Mutations in a nanobody designed against a Hyphomicrobiales nucleotidyltransferase domain protein

The starting design was a 115-residue nanobody (VHH) that sat with all three of its binding loops, CDR1 to CDR3, against a polymerase beta nucleotidyltransferase domain-containing protein from Hyphomicrobiales. Every structure and binding effect described here was predicted by computation, not measured.

Target sequence: MASRVHSPALRGGLHIDPAVEMAAVRLAEATDAEAIVLFGSRARGDNDGASDWDLCVILPDNVEWGRFTPVTLWPLVSDLGIPIQVVPIRRSVFEEKKTGINNLSHDIARDGVVIHGRPDRTASP

Starting nanobody: QLQLVESGGGLVQAGGSMRLSCAASRNIDYYYVGWHRQAPGKQRELVAKIFMGLTQYADSVKGRFTISRDNTKNTVYLQMNSLKVEDTAVYYCAARRVGGDERYWGQGTQVTVSS

This is the structural model for those sequences.
């Protein structure tokens, strides 16, 4: 419990558009992501109807550098009819930066909601 | 906060080219930056946007317009080729930080395409 201040929360009763759920599944399957994290105003609940859906893809560290970028991931979300934006981050980079200030990983750790996968690095059975 | 200054607008003949610039007052690495336009009597519409190499375009401008970013100058460009009279509008630069909702807007620059 004590270390959760620097990890994205698990999803509670937050309403998630079904297209965002589909995006998360597609992204996780294509990247073997450790987590898909909704962040920004949609995760905080202070959004409006025009707000983007900001998704972070937390990648395993064994992914080749440059393999997954916003450009390479765009086809997975571009046909869903709502404004979804995707930012991939390697797990080790996320963990290193999440306790800092004024950076994206910190914002994600503070405000983010896990919609697929796990917020921390744990072995799966 | 973030200030955006557009330049490069003016009068151009149909079929011609024009490049708009949007200079940002600070680093924009984690901002979605785009161009919107508003023609007389119409709603403002997204023309193009760029984020970390990802570009997106309105259908009406695909193949004719190119958005690009020079990260060393905190500047985003809109190269407009094969201009049509219907491209006549005020063009606005806009930026939004990843994870935020607030959009910062420039003052707008007029583009007029004459036949």
């Amino acid at each position: 419990m004590a270390s959760r201040v620097h990890s994205p929360a698990l999803r509670g009763g937050l309403h998630i558009d079904p297209a965002v759920e589909m995006a998360a599944v597609r992204l996780a399957e294509a990247t073997d992501a450790e987590a898909i994290v909704l962040f920004g105003s949609r995760a905080r609940g202070d959004n409006d109807g025009a707000s983007d859906w900001d998704l972070c893809v937390i990648l395993p560290d064994n992914v080749e550098w440059g393999r997954f970028t916003p450009v390479t991931l765009w086809p997975l979300v571009s046909d869903l009819g709502i404004p979804i934006q995707v930012v991939p981050i390697r797990r080790s980079v996320f963990e290193e930066k999440k306790t800092g200030i004024n950076n994206l990983s910190h914002d994600i750790a503070r405000d983010g909601v896990v919609i697929h996968g796990r917020p921390d690095r744990t072995a799966s059975p | 906060q973030l200030q955006l200054v557009e330049s490069g607008g003016g009068l151009v003949q149909a079929g011609g080219s024009m490049r708009l610039s949007c200079a940002a007052s600070r680093n924009i690495d984690y901002y979605y930056v785009g161009w919107h336009r508003q023609a007389p009597g119409k709603q403002r519409e997204l023309v193009a946007k760029i984020f970390m190499g990802l570009t997106q375009y309105a259908d009406s401008v695909k193949g004719r317009f190119t958005i690009s970013r020079d990260n060393t100058k905190n500047t985003v460009y809109l190269q407009m080729n094969s201009l049509k009279v219907e491209d006549t509008a005020v063009y606005y630069c806009a930026a939004r930080r990843v994870g935020g909702d607030e959009r910062y807007w420039g003052q707008g620059t007029q583009v007029t395409v004459s036949s």

Numbering runs sequentially along each chain, without an antibody scheme, and residues belong to the nanobody unless marked as the target's. In CDR1, Tyr30 rested on target Leu104 and Tyr32 on target Gln85. CDR2 covered a largely nonpolar patch, with Phe51 against target Pro70 and Val87, Met52 against that proline, Leu54 against target Val71 and Trp74, and Gln56 against that tryptophan.

CDR3 met more polar ground. Arg96 formed salt bridges with target Asp52 and Asp54, and Arg97 with target Asp107, while Val98 lay against target Phe39 and Leu104. The Gly99 backbone hydrogen-bonded to target Asp54. Asp101 hydrogen-bonded to target Ser41 and Ser51, close to the like charge of target Asp46.

The first candidate changed arginine 96 to histidine, and predicted affinity stayed about level. The shorter, mostly neutral histidine gave up the salt bridges to target Asp52 and Asp54 and only grazed the former. Those ion pairs apparently contributed little on balance. The starting design remained the baseline, the best design so far and the parent of the next candidate.

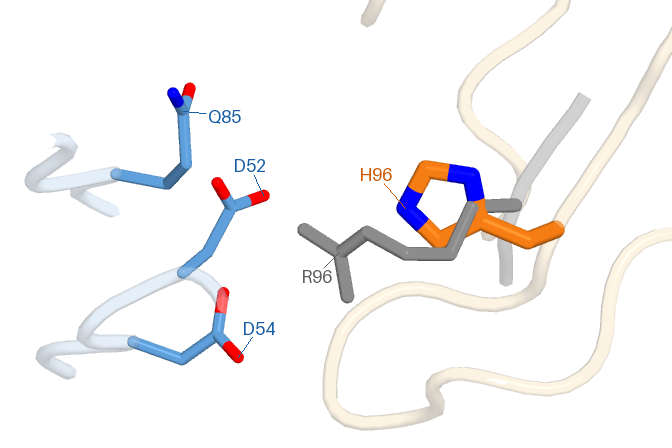
Arginine 96 to histidine, with the old side chain in gray, the new one in orange, and target Asp52, Asp54 and Gln85 in blue. Each close-up shows one of several predicted models, with close polar atoms joined by dashes; the text follows the consensus of the predictions, so the two can differ.

Leucine 54 to asparagine, combined with glutamine 56 to phenylalanine, gave a far poorer predicted binder. Both original residues had touched target Trp74, and the candidate could not be placed reliably on the target. Putting a polar amide where leucine had covered nonpolar surface was a plausible cost, although this pairing did not separate the mutations.

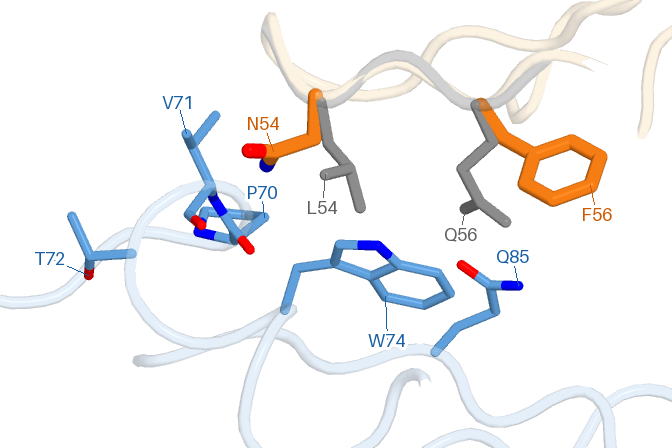
Leucine 54 to asparagine and glutamine 56 to phenylalanine, overlaid on the earlier pose near target Val71 and Trp74.

With tyrosine 32 to threonine and glycine 99 to arginine, predicted affinity fell sharply. No dependable arrangement of the complex emerged. Threonine may have been too short to reach target Gln85, or arginine may have crowded the spot where the glycine backbone approached target Asp54.

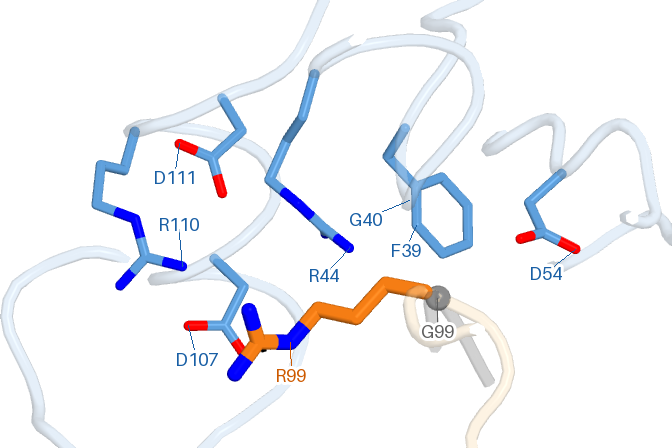
Glycine 99 to arginine among target Phe39, Arg44, Asp54 and Asp107.

A candidate carrying phenylalanine 51 to leucine and leucine 54 to asparagine scored below the baseline. Its position on the target was uncertain. Both mutations reduced the nonpolar surface available to cover target Pro70, Val71, Trp74 and Val87, which could account for the decline.

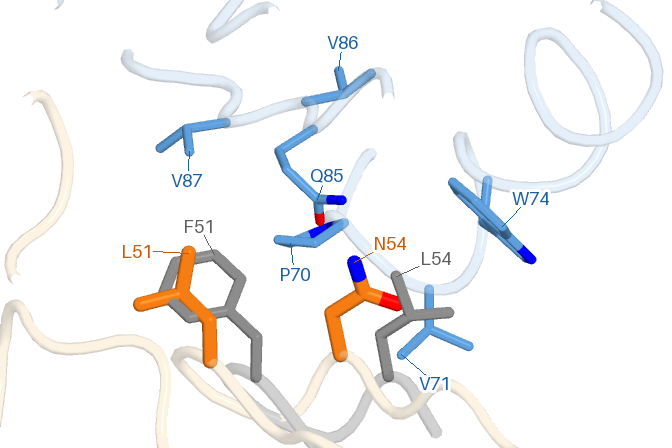
Phenylalanine 51 to leucine and leucine 54 to asparagine beside target Pro70, Val71, Trp74 and Val87.

The next candidate changed glycine 53 to asparagine and glutamine 56 to methionine, and was expected to be a much weaker binder. In the baseline's CDR2, Gly53 had only brushed target Val71, while Gln56 rested on target Trp74. The new complex was too uncertain to show which mutation was responsible.

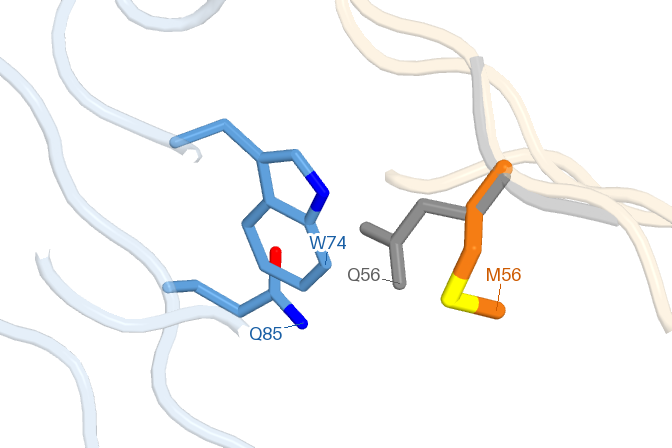
Glutamine 56 to methionine, overlaid on the earlier pose near target Trp74 and Gln85.

Tyrosine 32 to lysine, combined with glutamine 56 to phenylalanine, gave a better predicted binder. Where tyrosine had simply leaned on target Gln85, Lys32 hydrogen-bonded to it and formed a salt bridge with target Asp52. Phe56 kept the contact with target Trp74, now through an aromatic ring. Phe51 and Val98 also settled against target Gln85, though Asp101 came near the like charge of target Asp48. A flexible positive side chain seemed well suited to this acidic region, but neither mutation was tested alone. Both were carried forward in the new baseline.

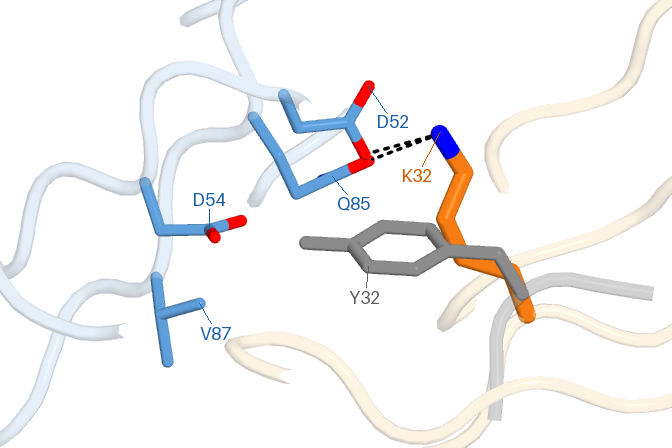
Tyrosine 32 to lysine beside target Asp52, Asp54, Gln85 and Val87.

After methionine 52 to leucine and glycine 99 to tyrosine, predicted affinity was far lower. Met52 had touched target Pro70, and the Gly99 backbone had hydrogen-bonded to target Asp54 and the backbone of target Ser41. So close an approach probably left little room for a tyrosine ring, although no reliable placement was available to confirm this.

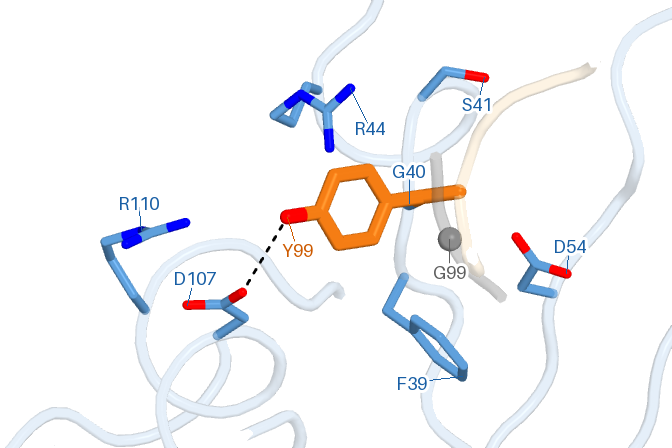
Glycine 99 to tyrosine among target Phe39, Ser41, Arg44 and Asp54.

Changing tyrosine 30 to phenylalanine and arginine 97 to lysine left predicted affinity essentially unchanged. Phe30 still lay against target Leu104, though no longer against target Val87, and Lys97 preserved the salt bridge with target Asp107. Keeping a ring and a positive charge appeared to suffice, even though Phe56 lost touch with target Trp74. Neither mutation was retained.

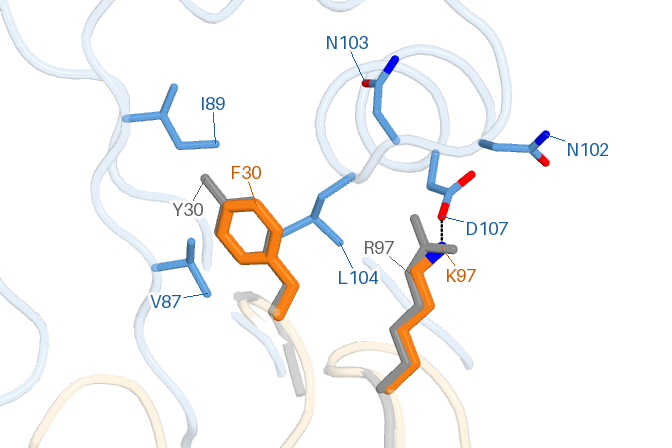
Tyrosine 30 to phenylalanine and arginine 97 to lysine near target Val87, Leu104 and Asp107.

Threonine 55 to proline, on its own, scored far below the baseline. Neither residue at this CDR2 position touched the target consistently, yet Lys32 lost its hydrogen bond to target Gln85, and Gly99 and Asp101 lost theirs to target Ser41. New contacts, including a salt bridge from Lys32 to target Asp54, evidently did not compensate. Proline restricts the backbone and may have altered how the whole nanobody sat.

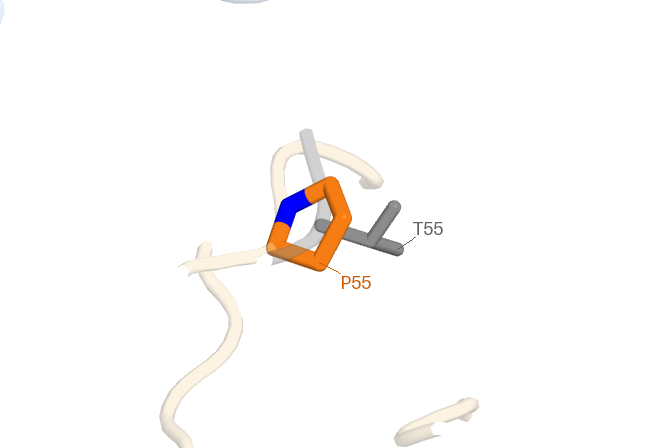
Threonine 55 to proline, with no target residue near enough to be drawn.

Lysine 32 to tyrosine, together with arginine 97 to threonine, produced a much poorer predicted binder. The mutations removed the positive charges that had paired with target Asp52 and Asp107, and the nanobody found no well-defined seat. Losing both ion pairs was a likely cause, but their separate shares were unknown.

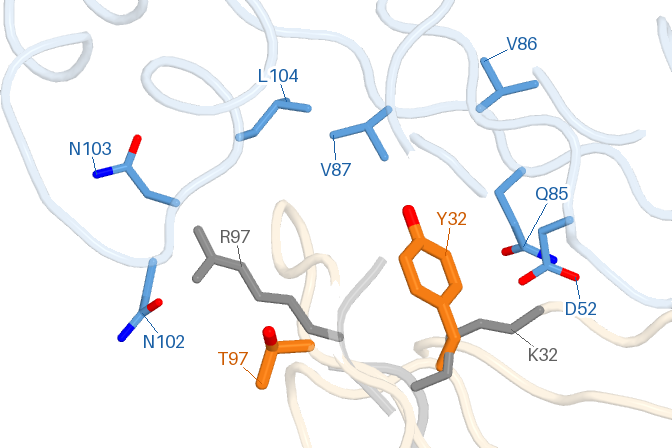
Lysine 32 to tyrosine and arginine 97 to threonine near target Asp52, Gln85, Asn103 and Leu104.

With leucine 54 to tyrosine and arginine 96 to histidine, predicted affinity fell steeply. Leu54 had covered target Val71 and Trp74, and Arg96 had paired with target Asp52; the new contacts could not be trusted. Because His96 had been tolerated in the starting design, the bulky tyrosine was the likelier cause, although the baseline had since changed.

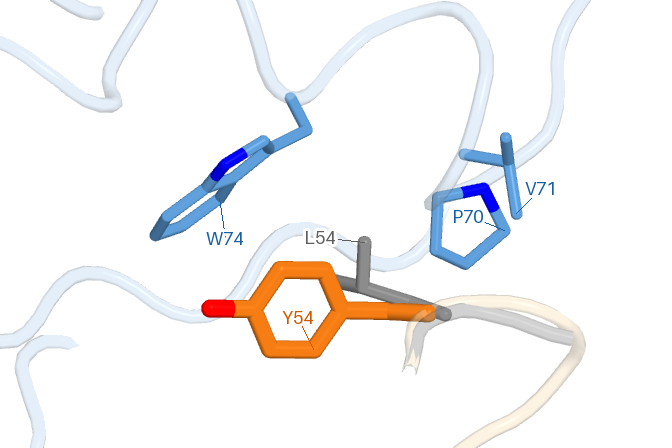
Leucine 54 to tyrosine, overlaid on the earlier pose near target Pro70, Val71 and Trp74.

The candidate with valine 98 to isoleucine was expected to be a weaker binder. Isoleucine kept valine's contacts with target Phe39, Asp54 and Gln85 and also reached target Val87 and Leu104. However, the hydrogen bonds from Lys32 to target Gln85 and from Gly99 to target Ser41 disappeared, and Asp101 moved toward the like charge of target Asp46. The extra carbon seemed to gain local packing at the expense of the surrounding fit.

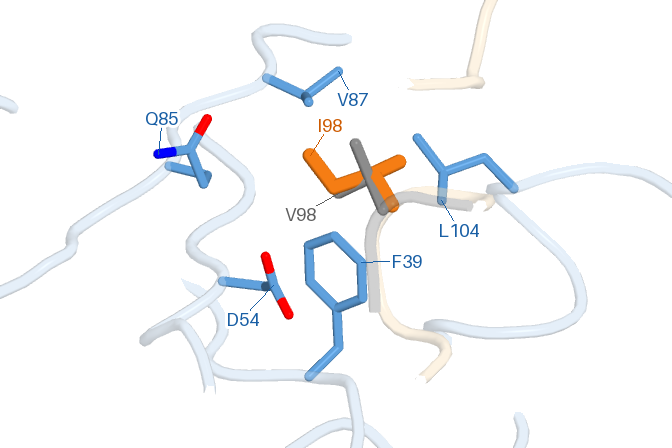
Valine 98 to isoleucine among target Phe39, Asp54, Gln85, Val87 and Leu104.

When lysine 32 to tyrosine was paired with phenylalanine 56 to aspartate, predicted affinity was much lower. Tyr32 rested on target Gln85 without lysine's salt bridge or hydrogen bond, and Phe51 and Val98 drew away from that glutamine. Asp56 did not maintain the contact with target Trp74. These losses largely undid the earlier gains at both positions, and added negative charge may also have been unfavorable near this acidic site.

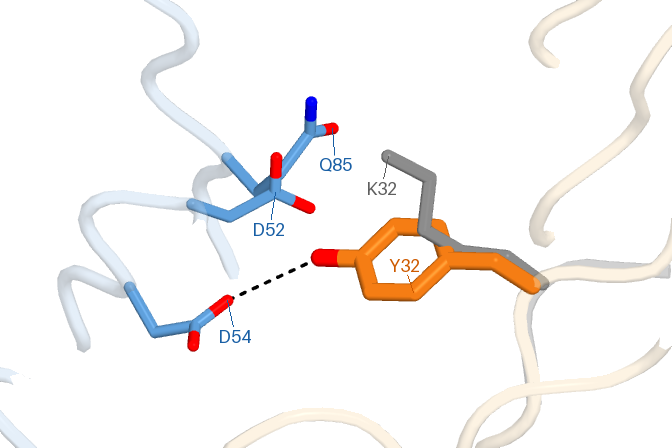
Lysine 32 to tyrosine beside target Asp52, Asp54 and Gln85.

Glycine 53 to leucine gave a poorer predicted binder. Like glycine, leucine only skimmed target Val71, so the contacts did not explain the result. CDR2 may have needed a backbone shape that glycine adopts more easily.

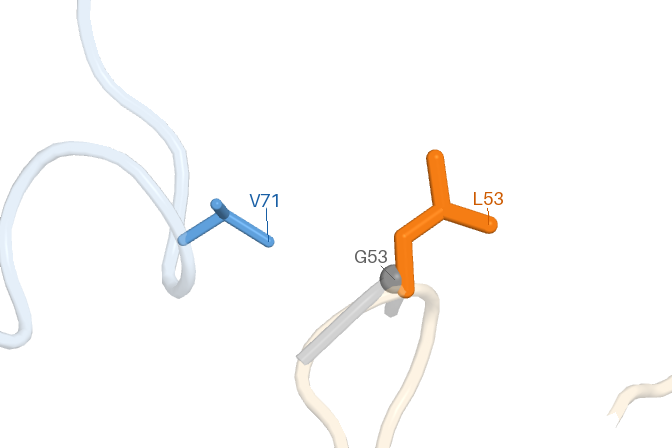
Glycine 53 to leucine beside target Val71.

With methionine 52 to glutamine, predicted affinity rose. Glutamine, similar in length but more polar, stayed against target Pro70. Leu54 now reached that proline too, and Asp101 was no longer close to target Asp48. The benefit may therefore have come from a small adjustment in seating, since the amide made no new bond to the target. Gln52 joined Lys32 and Phe56 in the baseline.

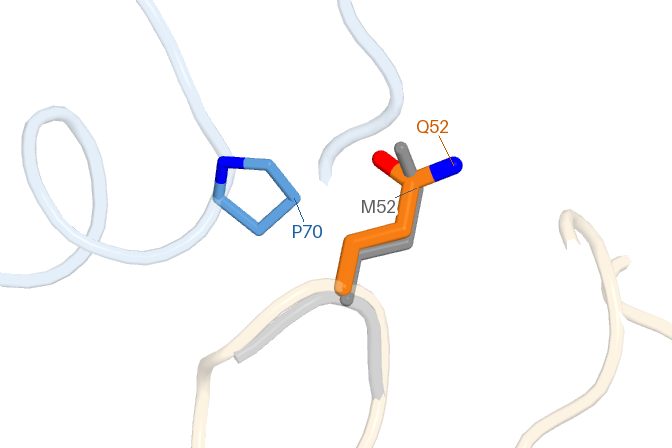
Methionine 52 to glutamine beside target Pro70.

Threonine 55 to proline was then applied to this baseline and scored below it. Position 55 again made no lasting contact. Gly99 exchanged its hydrogen bond to target Ser41 for one to target Arg44, while Arg97 and Asp101 lost theirs to target Asn103 and Ser51, respectively. The repeated disturbance of CDR3 suggested an indirect effect through the backbone.

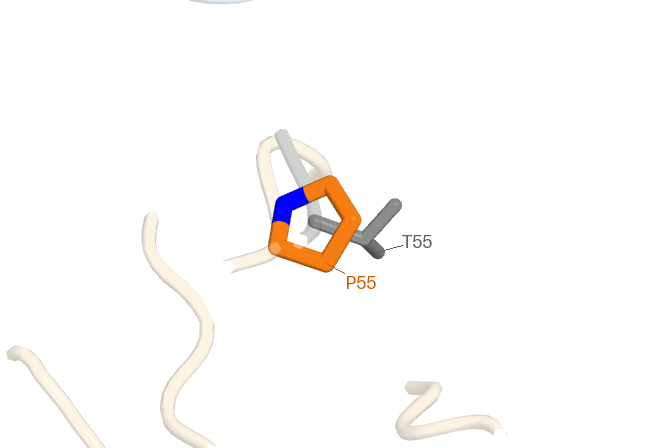
Threonine 55 to proline, with no target residue within drawing distance.

For leucine 54 to asparagine alone, predicted affinity was far lower. Asparagine still touched target Trp74 and gained a hydrogen bond to target Gln85, but it abandoned target Pro70 and Val71. Phe51 also left that proline, and Arg96 lost its salt bridge, although Lys32 gained one. The new polar contacts apparently could not replace leucine's nonpolar cover, consistent with both earlier candidates that carried this mutation.

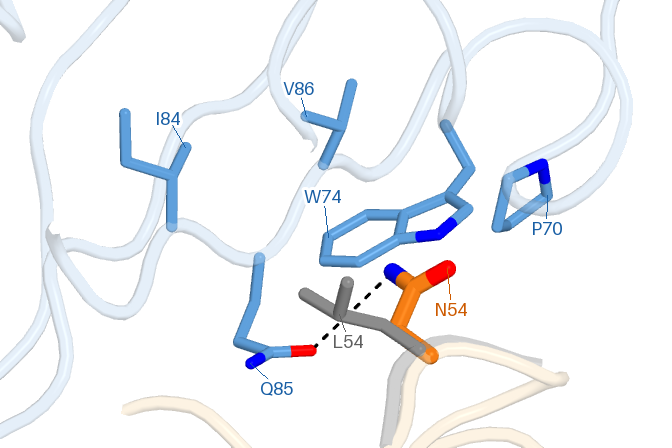
Leucine 54 to asparagine, with the earlier nanobody overlaid on the new pose near target Pro70, Trp74 and Gln85.

A candidate combining arginine 96 to serine with glycine 99 to tyrosine was expected to be a far weaker binder. Its orientation remained unresolved. Serine could not reproduce the salt bridge to target Asp52, and tyrosine may have obstructed the backbone's approach to target Ser41 and Asp54. Every candidate with a large residue at position 99 fared badly, though each carried a second mutation.

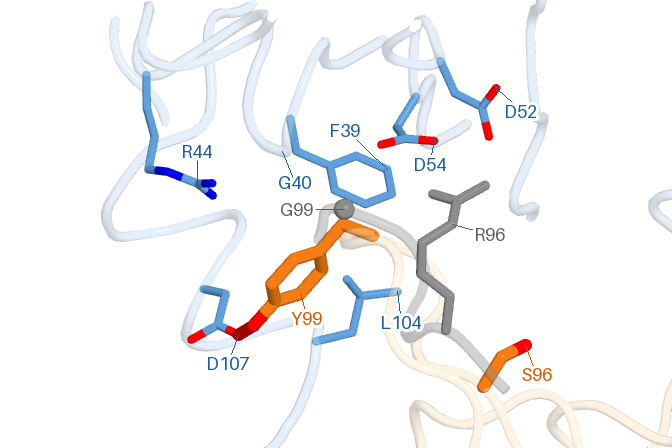
Arginine 96 to serine and glycine 99 to tyrosine near target Phe39, Arg44, Asp52 and Asp54.

Tyrosine 30 to serine, with aspartate 101 to threonine, yielded a poorer predicted binder. Ser30 touched target Leu104 but not target Val87. Thr101 lacked the hydrogen bonds to target Ser41 and Ser51 and merely grazed target Arg44, and Arg96 lost its salt bridge. New contacts from Arg97 to target Asn102 and Gly99 to target Arg44 seemed insufficient to offset these losses, which could have stemmed from either mutation.

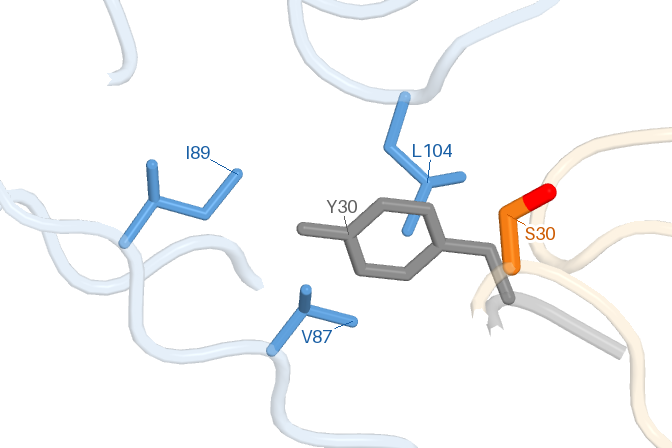
Tyrosine 30 to serine beside target Val87, Ile89 and Leu104.

The best design overall carried tyrosine 32 to lysine, methionine 52 to glutamine and glutamine 56 to phenylalanine. It was a far better predicted binder than the starting design, and its interface was modelled with moderate confidence.

Final nanobody: QLQLVESGGGLVQAGGSMRLSCAASRNIDYYKVGWHRQAPGKQRELVAKIFQGLTFYADSVKGRFTISRDNTKNTVYLQMNSLKVEDTAVYYCAARRVGGDERYWGQGTQVTVSS

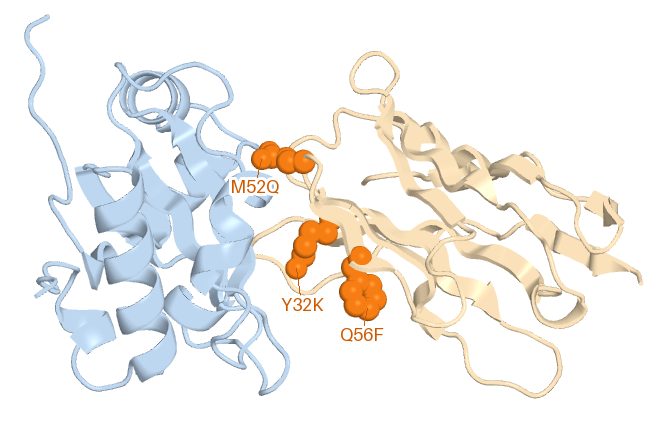
The final complex, with the target in pale blue, the nanobody in pale orange, and the side chains of Lys32, Gln52 and Phe56 as orange spheres.

Against this target, the predictions favored closely fitted nonpolar contacts flanked by positive charges. Phe51 and Leu54 covered the patch formed by target Pro70, Val71, Trp74 and Val87, Val98 lay against target Phe39 and Gln85, and either tyrosine or phenylalanine at position 30 served against target Leu104. Glutamine was preferred to methionine at position 52. Lysine at position 32 and arginine or lysine at position 97 complemented target Asp52 and Asp107, whereas the charge at position 96 appeared dispensable in the starting design. Gly99 and Asp101 supplied hydrogen bonds around target Ser41, Ser51 and Asp54. The role of Phe56 was less certain, as it arrived together with Lys32 and was not among the final contacts.

The predictions disfavored asparagine at position 54, proline at 55, leucine in place of Gly53, and even the small enlargement of Val98 to isoleucine. On the weaker evidence of paired mutations, they also argued against bulky side chains at position 99, tyrosine at 54, and removal of the positive charges at 32 and 97.